The target is a globin from an unclassified Phenylobacterium.

Target sequence: MSDLVAQSLEAVAEKVGDPGSRIYARLFAAFPDMEPLFWRDASGSIRGEMLAVAFQCLLDLDGAYAENFIRAERLNHDGFGVDPVAFQSFFPIVMETCREILADDWTGEMQTAWDQRLRRIAALTLGGA

Starting binder: PSPKVQFIFEMLLSMFIAHYAIYKKNFEKVIDKYMKENGIEDVDEGEREEVKREYLRKQQYNILDEVFDLTEDEKKELRKLLDENIDKILEQ

Folding the sequences together gives this model.
């Protein structure tokens, strides 16, 4: 069976190319204190790298050490004093941005697949209360 | 180093470089708090950089211990590789 999360991301890429600017605009609207953190990222390469890692997480949870690296990402954010809610909100914000872009092409089946994927990621990042 | 160790090292180093670059200002606040909590005061710029190295090293070692299933030899090898590259992170 085709991966509906992957299909969604392919459809987004076909429709708008790189959705990165829209994703970060939504992130900064929800978490305005995060925007100044990217003061050195004039080229956008750090934001692009962050987004590429997020897409890898969404697309390849069965990959070698993928779950370990998601846990490492969460712990490193904690060590830098980043609010866990902001870190955890990044993936729903990606979904919401993709849903907005696809509009009438977004299906209930896509929503279900994304909800399931986001629950798997959340379980990896919420361990250790 | 083994393929397992090399793969983990490369992924972790890339992650640490990116996170430091993004969160550098927030990290300065973390270091201020850490220094206050540990009674570290009246340090020059070089001494502050050494505090940052020690904080990052402890953070990285904790991640290895908590997140990966590693033998003692693998931990030792990864710690060495990460220690050798810690200034690459701080240069961001």
């Amino acid at each position: 069976m085709s991966d509906l999360v992957a299909q969604s991301l392919e459809a987004v890429a076909e429709k708008v190319g790189d959705p990165g600017s829209r994703i970060y605009a939504r992130l900064f609207a929800a978490f305005p204190d995060m925007e100044p953190l990217f003061w050195r990222d004039a080229s956008g390469s750090i934001r692009g790298e962050m987004l590429a890692v997020a897409f890898q997480c969404l697309l390849d949870l069965d990959g070698a050490y993928a779950e370990n690296f998601i846990r490492a990402e969460r712990l490193n954010h904690d060590g830098f004093g980043v609010d866990p809610v902001a870190f955890q909100s990044f993936f729903p914000i990606v979904m919401e941005t993709c849903r907005e872009i696809l509009a009438d092409d977004w299906t209930g089946e896509m929503q279900t697949a994304w909800d399931q994927r986001l629950r798997r990621i959340a379980a990896l990042t919420l361990g250790g209360a | 180093p083994s393929p397992k160790v090399q793969f983990i090292f490369e992924m972790l180093l890339s992650m640490f470089i990116a996170h430091y670059a993004i969160y550098k200002k927030n990290f300065e606040k973390v270091i201020d708090k850490y220094m206050k909590e540990n009674g570290i005061e009246d340090v020059d710029e070089g001494e502050r950089e050494e505090v940052k190295r020690e904080y990052l090293r402890k953070q990285q070692y904790n991640i290895l211990d908590e997140v990966f299933d590693l033998t003692e030899d693998e931990k030792k090898e990864l710690r060495k590789l990460l220690d050798e590259n810690i200034d690459k992170i701080l240069e961001q």

Every structure and binding effect here is computed rather than measured.

Trial 1. Should K36E go into the next round of design?

Result: Optional; predicted binding seems unaffected. Neither Lys36, on the binder's first helix, nor the glutamate replacing it keeps in contact with the target, which probably explains why the charge can be reversed freely. The starting binder remains the best design so far.

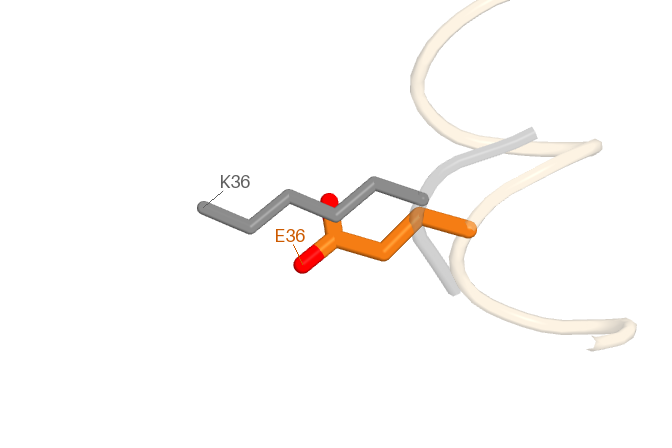
K36E, with the old side chain gray and the new one orange; target residues, blue when shown, are too distant to appear. Throughout, dashed lines are the polar contacts of just the one model drawn; the text goes by what most predictions agree on, which may be fewer bonds.

Trial 2. What's the likely effect of I8E?

Result: A predicted loss in binding. Ile8, on the binder's first helix, rests against the target's Tyr65, whereas glutamate finds no lasting partner. Other contacts shift too, with binder Lys4 also leaving Tyr65. A charged carboxylate is presumably a poor substitute for hydrocarbon beside this aromatic ring. Ile8 stays.

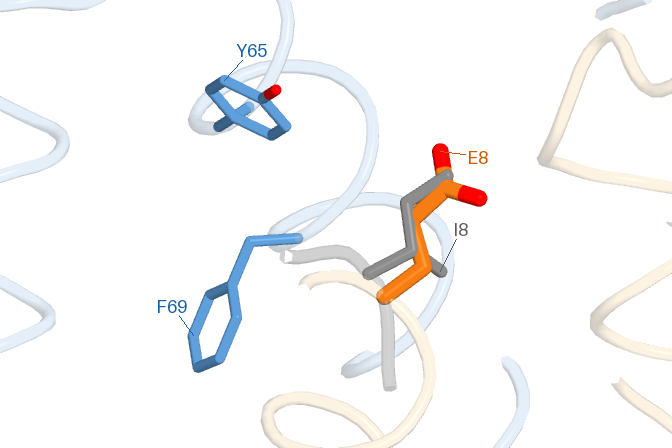
I8E beside the target's Tyr65 and Phe69.

Trial 3. Is the effect of H19N on affinity positive, negative, or null?

Result: Positive, and by a large predicted margin. His19, on the binder's first helix, lies against the target's Glu73, His77 and Phe80 and hydrogen-bonds to Asn76. Asparagine gives up His77 but keeps the Asn76 bond and the Phe80 contact, and it now hydrogen-bonds to Glu73. Its compact amide seems to match these polar neighbours better than the ring does. H19N is carried forward.

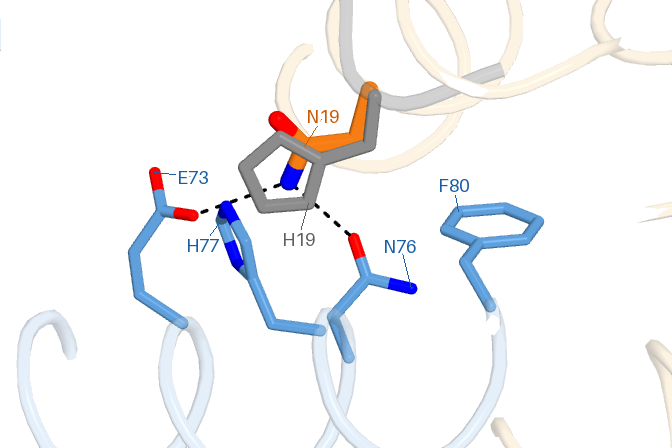
H19N among the target's Glu73, Asn76, His77 and Phe80.

Trial 4. Can you tell me whether K4M compromises binding?

Result: It doesn't; predicted binding is intact. Lys4, early in the binder's first helix, only grazes the target's Tyr65, while methionine settles against it. Elsewhere, binder Gln59 loses a hydrogen bond to target Asn76. The changes may offset each other, or both may matter little. The swap is not kept.

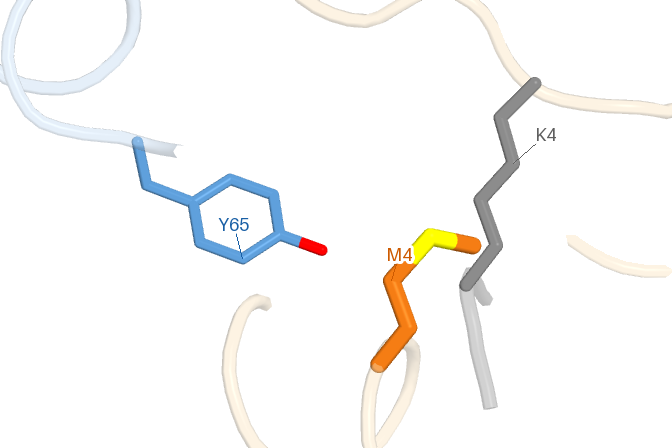
K4M next to the target's Tyr65.

Trial 5. In the computational model, does E66Y tighten or loosen the complex with the target?

Result: Neither; the modelled complex is about as tight as before. Glu66, on the binder's second helix, just brushes the target's Leu75, and tyrosine makes no sustained contact. Binder Gln59 and Ile63 also lose some contact with target Asn76. The ring apparently finds nothing useful to cover, and Glu66 stays.

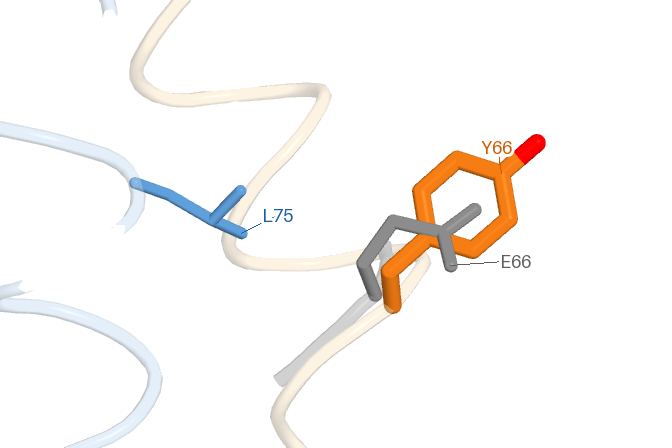
E66Y near the target's Leu75.

Trial 6. Should Y20R go into the next round of design?

Result: No; it is predicted to undermine binding. Tyr20, on the binder's first helix, leans on the target's Phe80. Arginine does too, but a flexible, charged chain may cover that ring less well than another aromatic. Binder Gln59 also loses its hydrogen bonds to target Asn76 and its contact with Gly79, so the cause is uncertain. Tyr20 is retained.

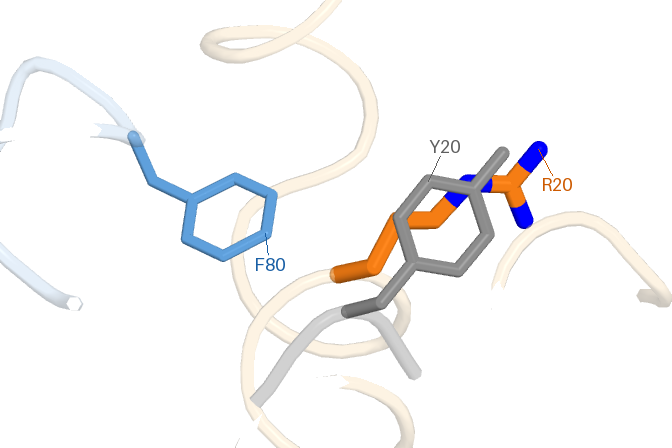
Y20R beside the target's Phe80.

Trial 7. What's the likely effect of V67L?

Result: Binding is predicted to weaken. Val67, on the binder's second helix, nestles against the target's Asn68, Arg71 and Ala72, with a backbone hydrogen bond to Asn68. Leucine touches only Asn68 and lacks that bond, and the neighbouring binder Phe68 moves from target Asn68 to Glu67. Both side chains are hydrophobic, so shape is the probable issue, with the shorter valine fitting better. The swap is dropped.

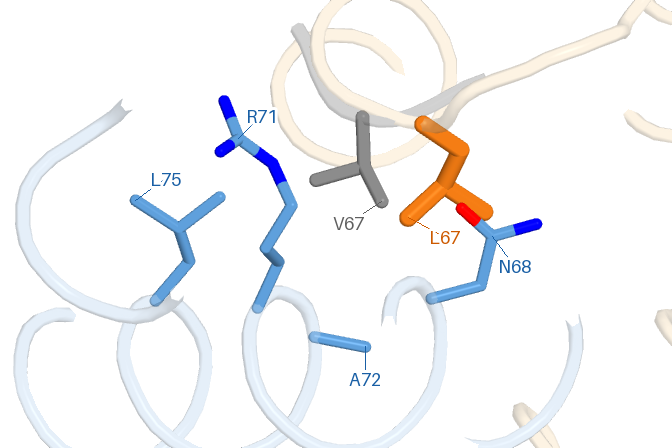
V67L with the target's Asn68, Arg71, Ala72 and Leu75.

Trial 8. Is the effect of Y23E on affinity positive, negative, or null?

Result: Strongly negative, in the prediction. Tyr23, on the binder's first helix, sits among the target's Leu37, His77, Phe80 and Val82 and hydrogen-bonds to His77. With glutamate, the binder cannot be placed reliably, so there are no new contacts to read. A reasonable inference is that this largely nonpolar pocket needs filling and tolerates a negative charge poorly. Tyr23 stays.

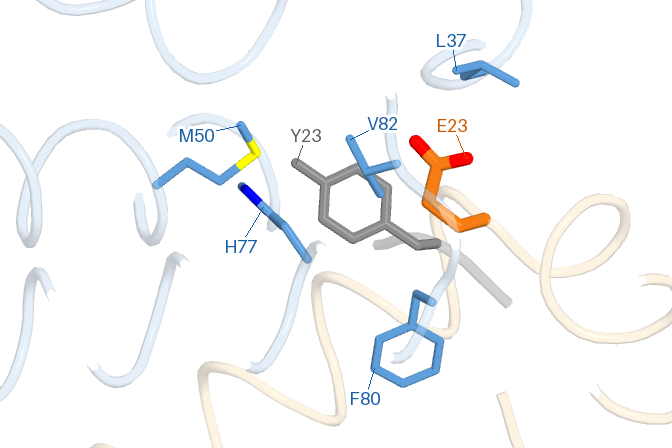
Y23E with the target's Leu37, Met50, His77, Phe80 and Val82.

Trial 9. Can you tell me whether I22V compromises binding?

Result: It doesn't; computed binding holds steady. Ile22, on the binder's first helix, meets the target's Phe38, Ile46 and Met50. Valine, a carbon shorter, reaches only Phe38, while binder Phe68 picks up target Tyr65. The longer reach appears dispensable, but the best design so far keeps isoleucine.

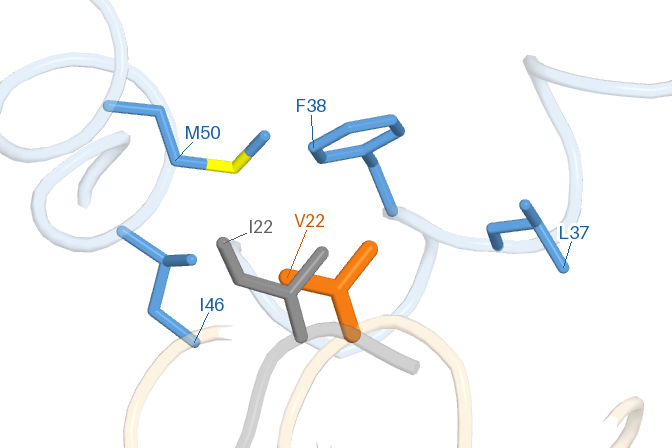
I22V near the target's Leu37, Phe38, Ile46 and Met50.

Trial 10. In the model, does K58Q tighten or loosen the complex?

Result: Neither; modelled binding is essentially unchanged. Lys58, on the binder's second helix, has no regular partner on the target, and nor does glutamine. Its charge probably contributes little to the interface. The swap is set aside.

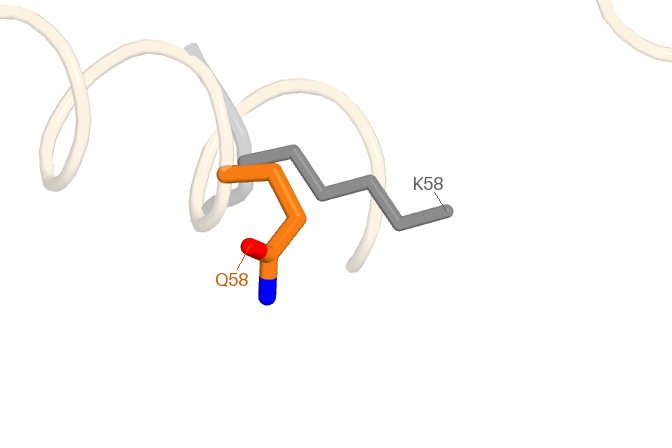
K58Q, with no target residue near enough to be drawn.

Trial 11. Should I22W go into the next round of design?

Result: No; it is expected to weaken binding. Tryptophan touches the same target residues as the binder's Ile22, namely Phe38, Ile46 and Met50. On the other helix, however, binder Gln59 loses its hold on target Asn76 and Gly79. Since the smaller valine is tolerated, the bulky ring may be nudging the binder out of position. Ile22 stays again.

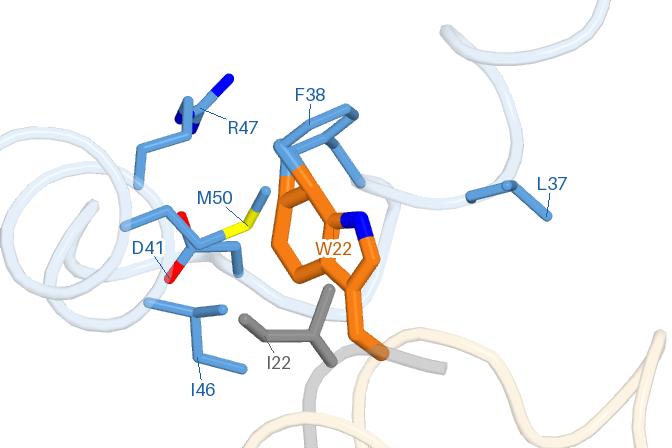
I22W among the target's Leu37, Phe38, Asp41, Ile46, Arg47 and Met50.

Trial 12. What's the likely effect of A21K?

Result: No real change is predicted. Ala21, on the binder's first helix, makes no consistent contact, whereas lysine reaches the target's Ile46. Any benefit from its hydrocarbon stem might be offset by bringing a positive charge near target Arg40. The swap is not adopted.

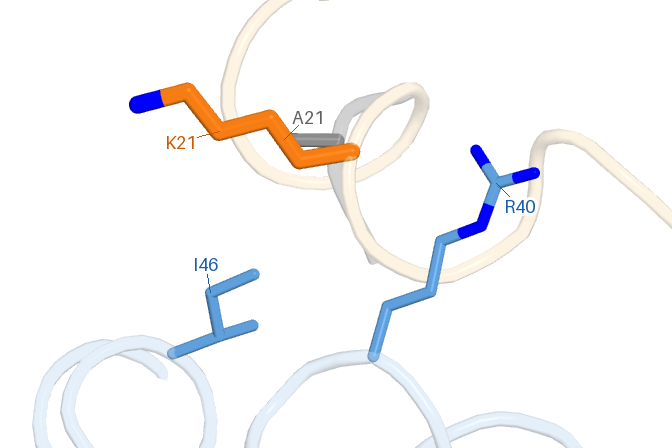
A21K beside the target's Arg40 and Ile46.

Trial 13. Is the effect of Q59K on affinity positive, negative, or null?

Result: Null, as computed. Gln59, on the binder's second helix, hydrogen-bonds to the side chain and backbone of target Asn76 and touches Gly79. Lysine keeps only Gly79, while binder Phe16 gains target Phe80. Those hydrogen bonds look expendable, which cautions against blaming their loss alone for the outcomes of Y20R and I22W. Gln59 remains.

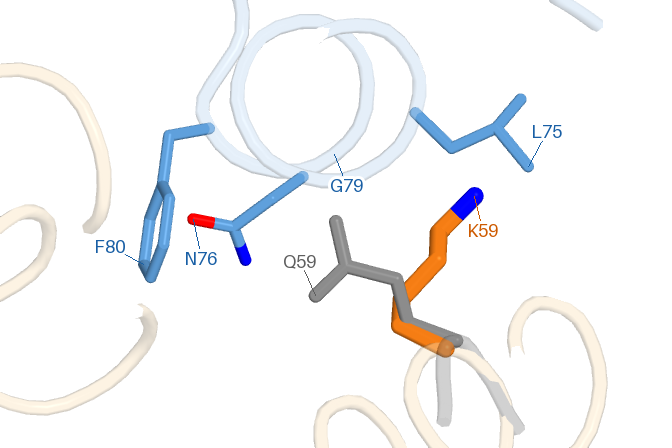
Q59K with the target's Leu75, Asn76, Gly79 and Phe80.

Trial 14. Can you tell me whether N26W compromises binding?

Result: It doesn't; it strengthens predicted binding. Asn26, on the binder's first helix, touches target Leu37 and hydrogen-bonds to the backbone of Phe80 and Gly81. Tryptophan surrenders those bonds and spreads across the target's Asp33, Met34, Leu37 and Val82, and binder Tyr23 now reaches Met34 as well. Covering this mostly hydrophobic patch seems worth more than the polar bonds it replaces. N26W joins H19N in the best design so far.

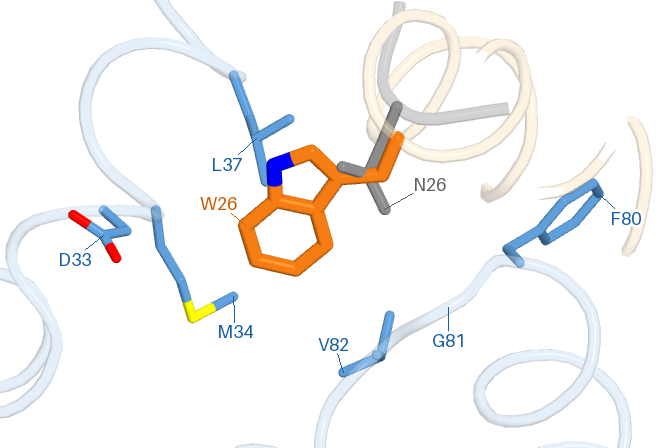
N26W with the target's Asp33, Met34, Leu37, Phe80, Gly81 and Val82.

Trial 15. In the model, does I63W tighten or loosen the complex?

Result: It loosens the modelled complex. Ile63, on the binder's second helix, lies along the target's Ala72, Leu75 and Asn76, and tryptophan has the same partners. Elsewhere the binder gains contacts with target Tyr65 and Phe69, but its Tyr23 parts from target Phe80 and its Tyr55 no longer presses on Gly79. Extra bulk in an already occupied spot may tilt the interface. Ile63 stays.

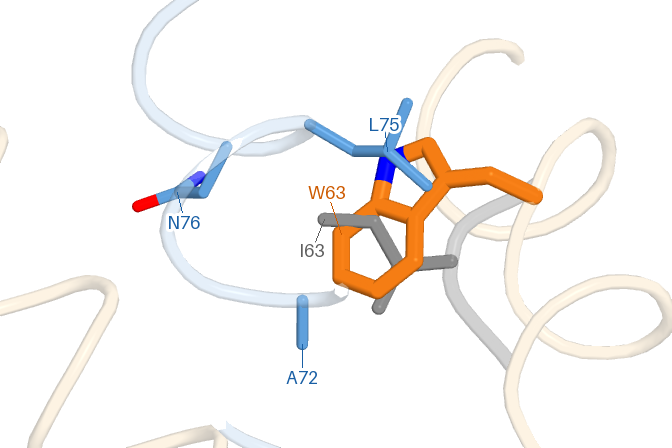
I63W against the target's Ala72, Leu75 and Asn76.

Trial 16. Should F16W go into the next round of design?

Result: Optional; modelled binding seems unaffected. Phe16, on the binder's first helix, contacts the target's Asn76. Tryptophan keeps that contact and extends to Phe80, while binder Ile8 gains contact with target Tyr65. The contacts do not explain why this brings no benefit. Phe16 is retained.

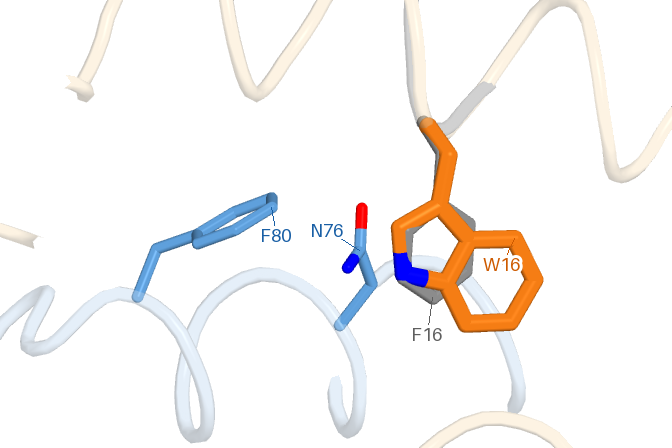
F16W beside the target's Asn76 and Phe80.

Trial 17. What's the likely effect of Y55I?

Result: No real change in binding is expected. Tyr55, on the binder's second helix, rests on target Gly79 and hydrogen-bonds to its backbone. Isoleucine does neither, but binder Gln59 takes up a bond to that backbone while losing one to target Asn76. This rearrangement may compensate, or the tyrosine may simply contribute little. The swap is left out.

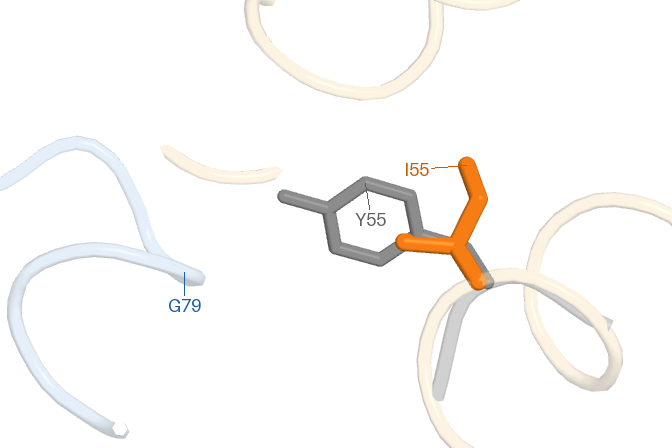
Y55I near the target's Gly79.

Trial 18. Is the effect of A21I on affinity positive, negative, or null?

Result: Positive, in the prediction. The binder's Ala21 scarcely reaches target Ile46, whereas isoleucine fits against both Ile46 and Arg40, with a backbone hydrogen bond to Arg40. The gain comes despite losses elsewhere, including binder Ile22's contact with target Met50 and binder Val67's hydrogen bond to target Asn68. Lysine also reaches Ile46 without helping, so the advantage probably lies in an uncharged, branched side chain that can also sit beside arginine. A21I is kept.

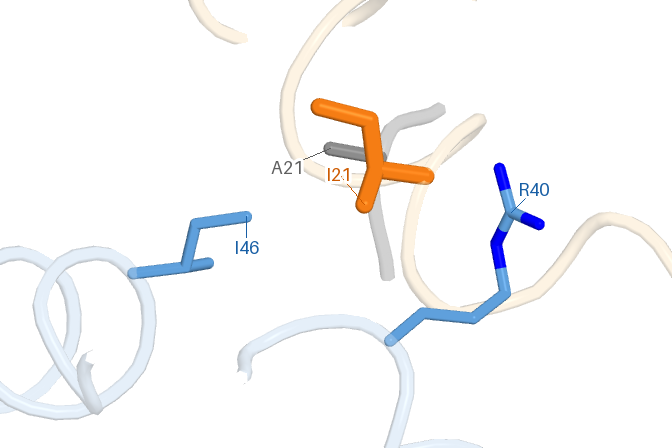
A21I beside the target's Arg40 and Ile46.

The best design overall is H19N/A21I/N26W. It is predicted to bind far better than the starting binder, and its interface is modelled with confidence.

Final binder: PSPKVQFIFEMLLSMFIANYIIYKKWFEKVIDKYMKENGIEDVDEGEREEVKREYLRKQQYNILDEVFDLTEDEKKELRKLLDENIDKILEQ

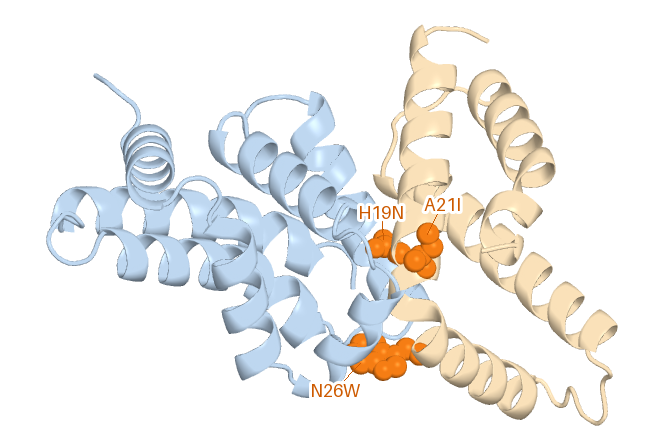
The whole final complex, with the target pale blue, the binder pale orange and the H19N/A21I/N26W side chains as orange spheres.

So what does this target want from a binder? The predictions favor a first helix that pairs a small polar residue with well-fitted nonpolar ones. Binder position 19 does well with a compact amide that hydrogen-bonds to target Glu73 and Asn76. Positions 20 and 23 favor their aromatic tyrosines around target Phe80, especially 23, which also meets Leu37, His77 and Val82. Position 26 rewards a broad ring over target Met34, Leu37 and Val82, and position 21 a branched hydrophobic side chain against target Arg40 and Ile46.

Elsewhere the predictions favor modest size: isoleucine or valine at binder position 22, beside target Phe38, and on the second helix isoleucine at 63 and valine at 67, around target Ala72. They argue against glutamate at binder positions 8 and 23, arginine at 20, tryptophan at 22 and 63, and leucine at 67, and they are indifferent to the swaps tried at 4, 16, 36, 55, 58, 59 and 66. Added bulk seems most promising where it covers unused hydrophobic surface, and is best avoided where the existing side chain already fits closely.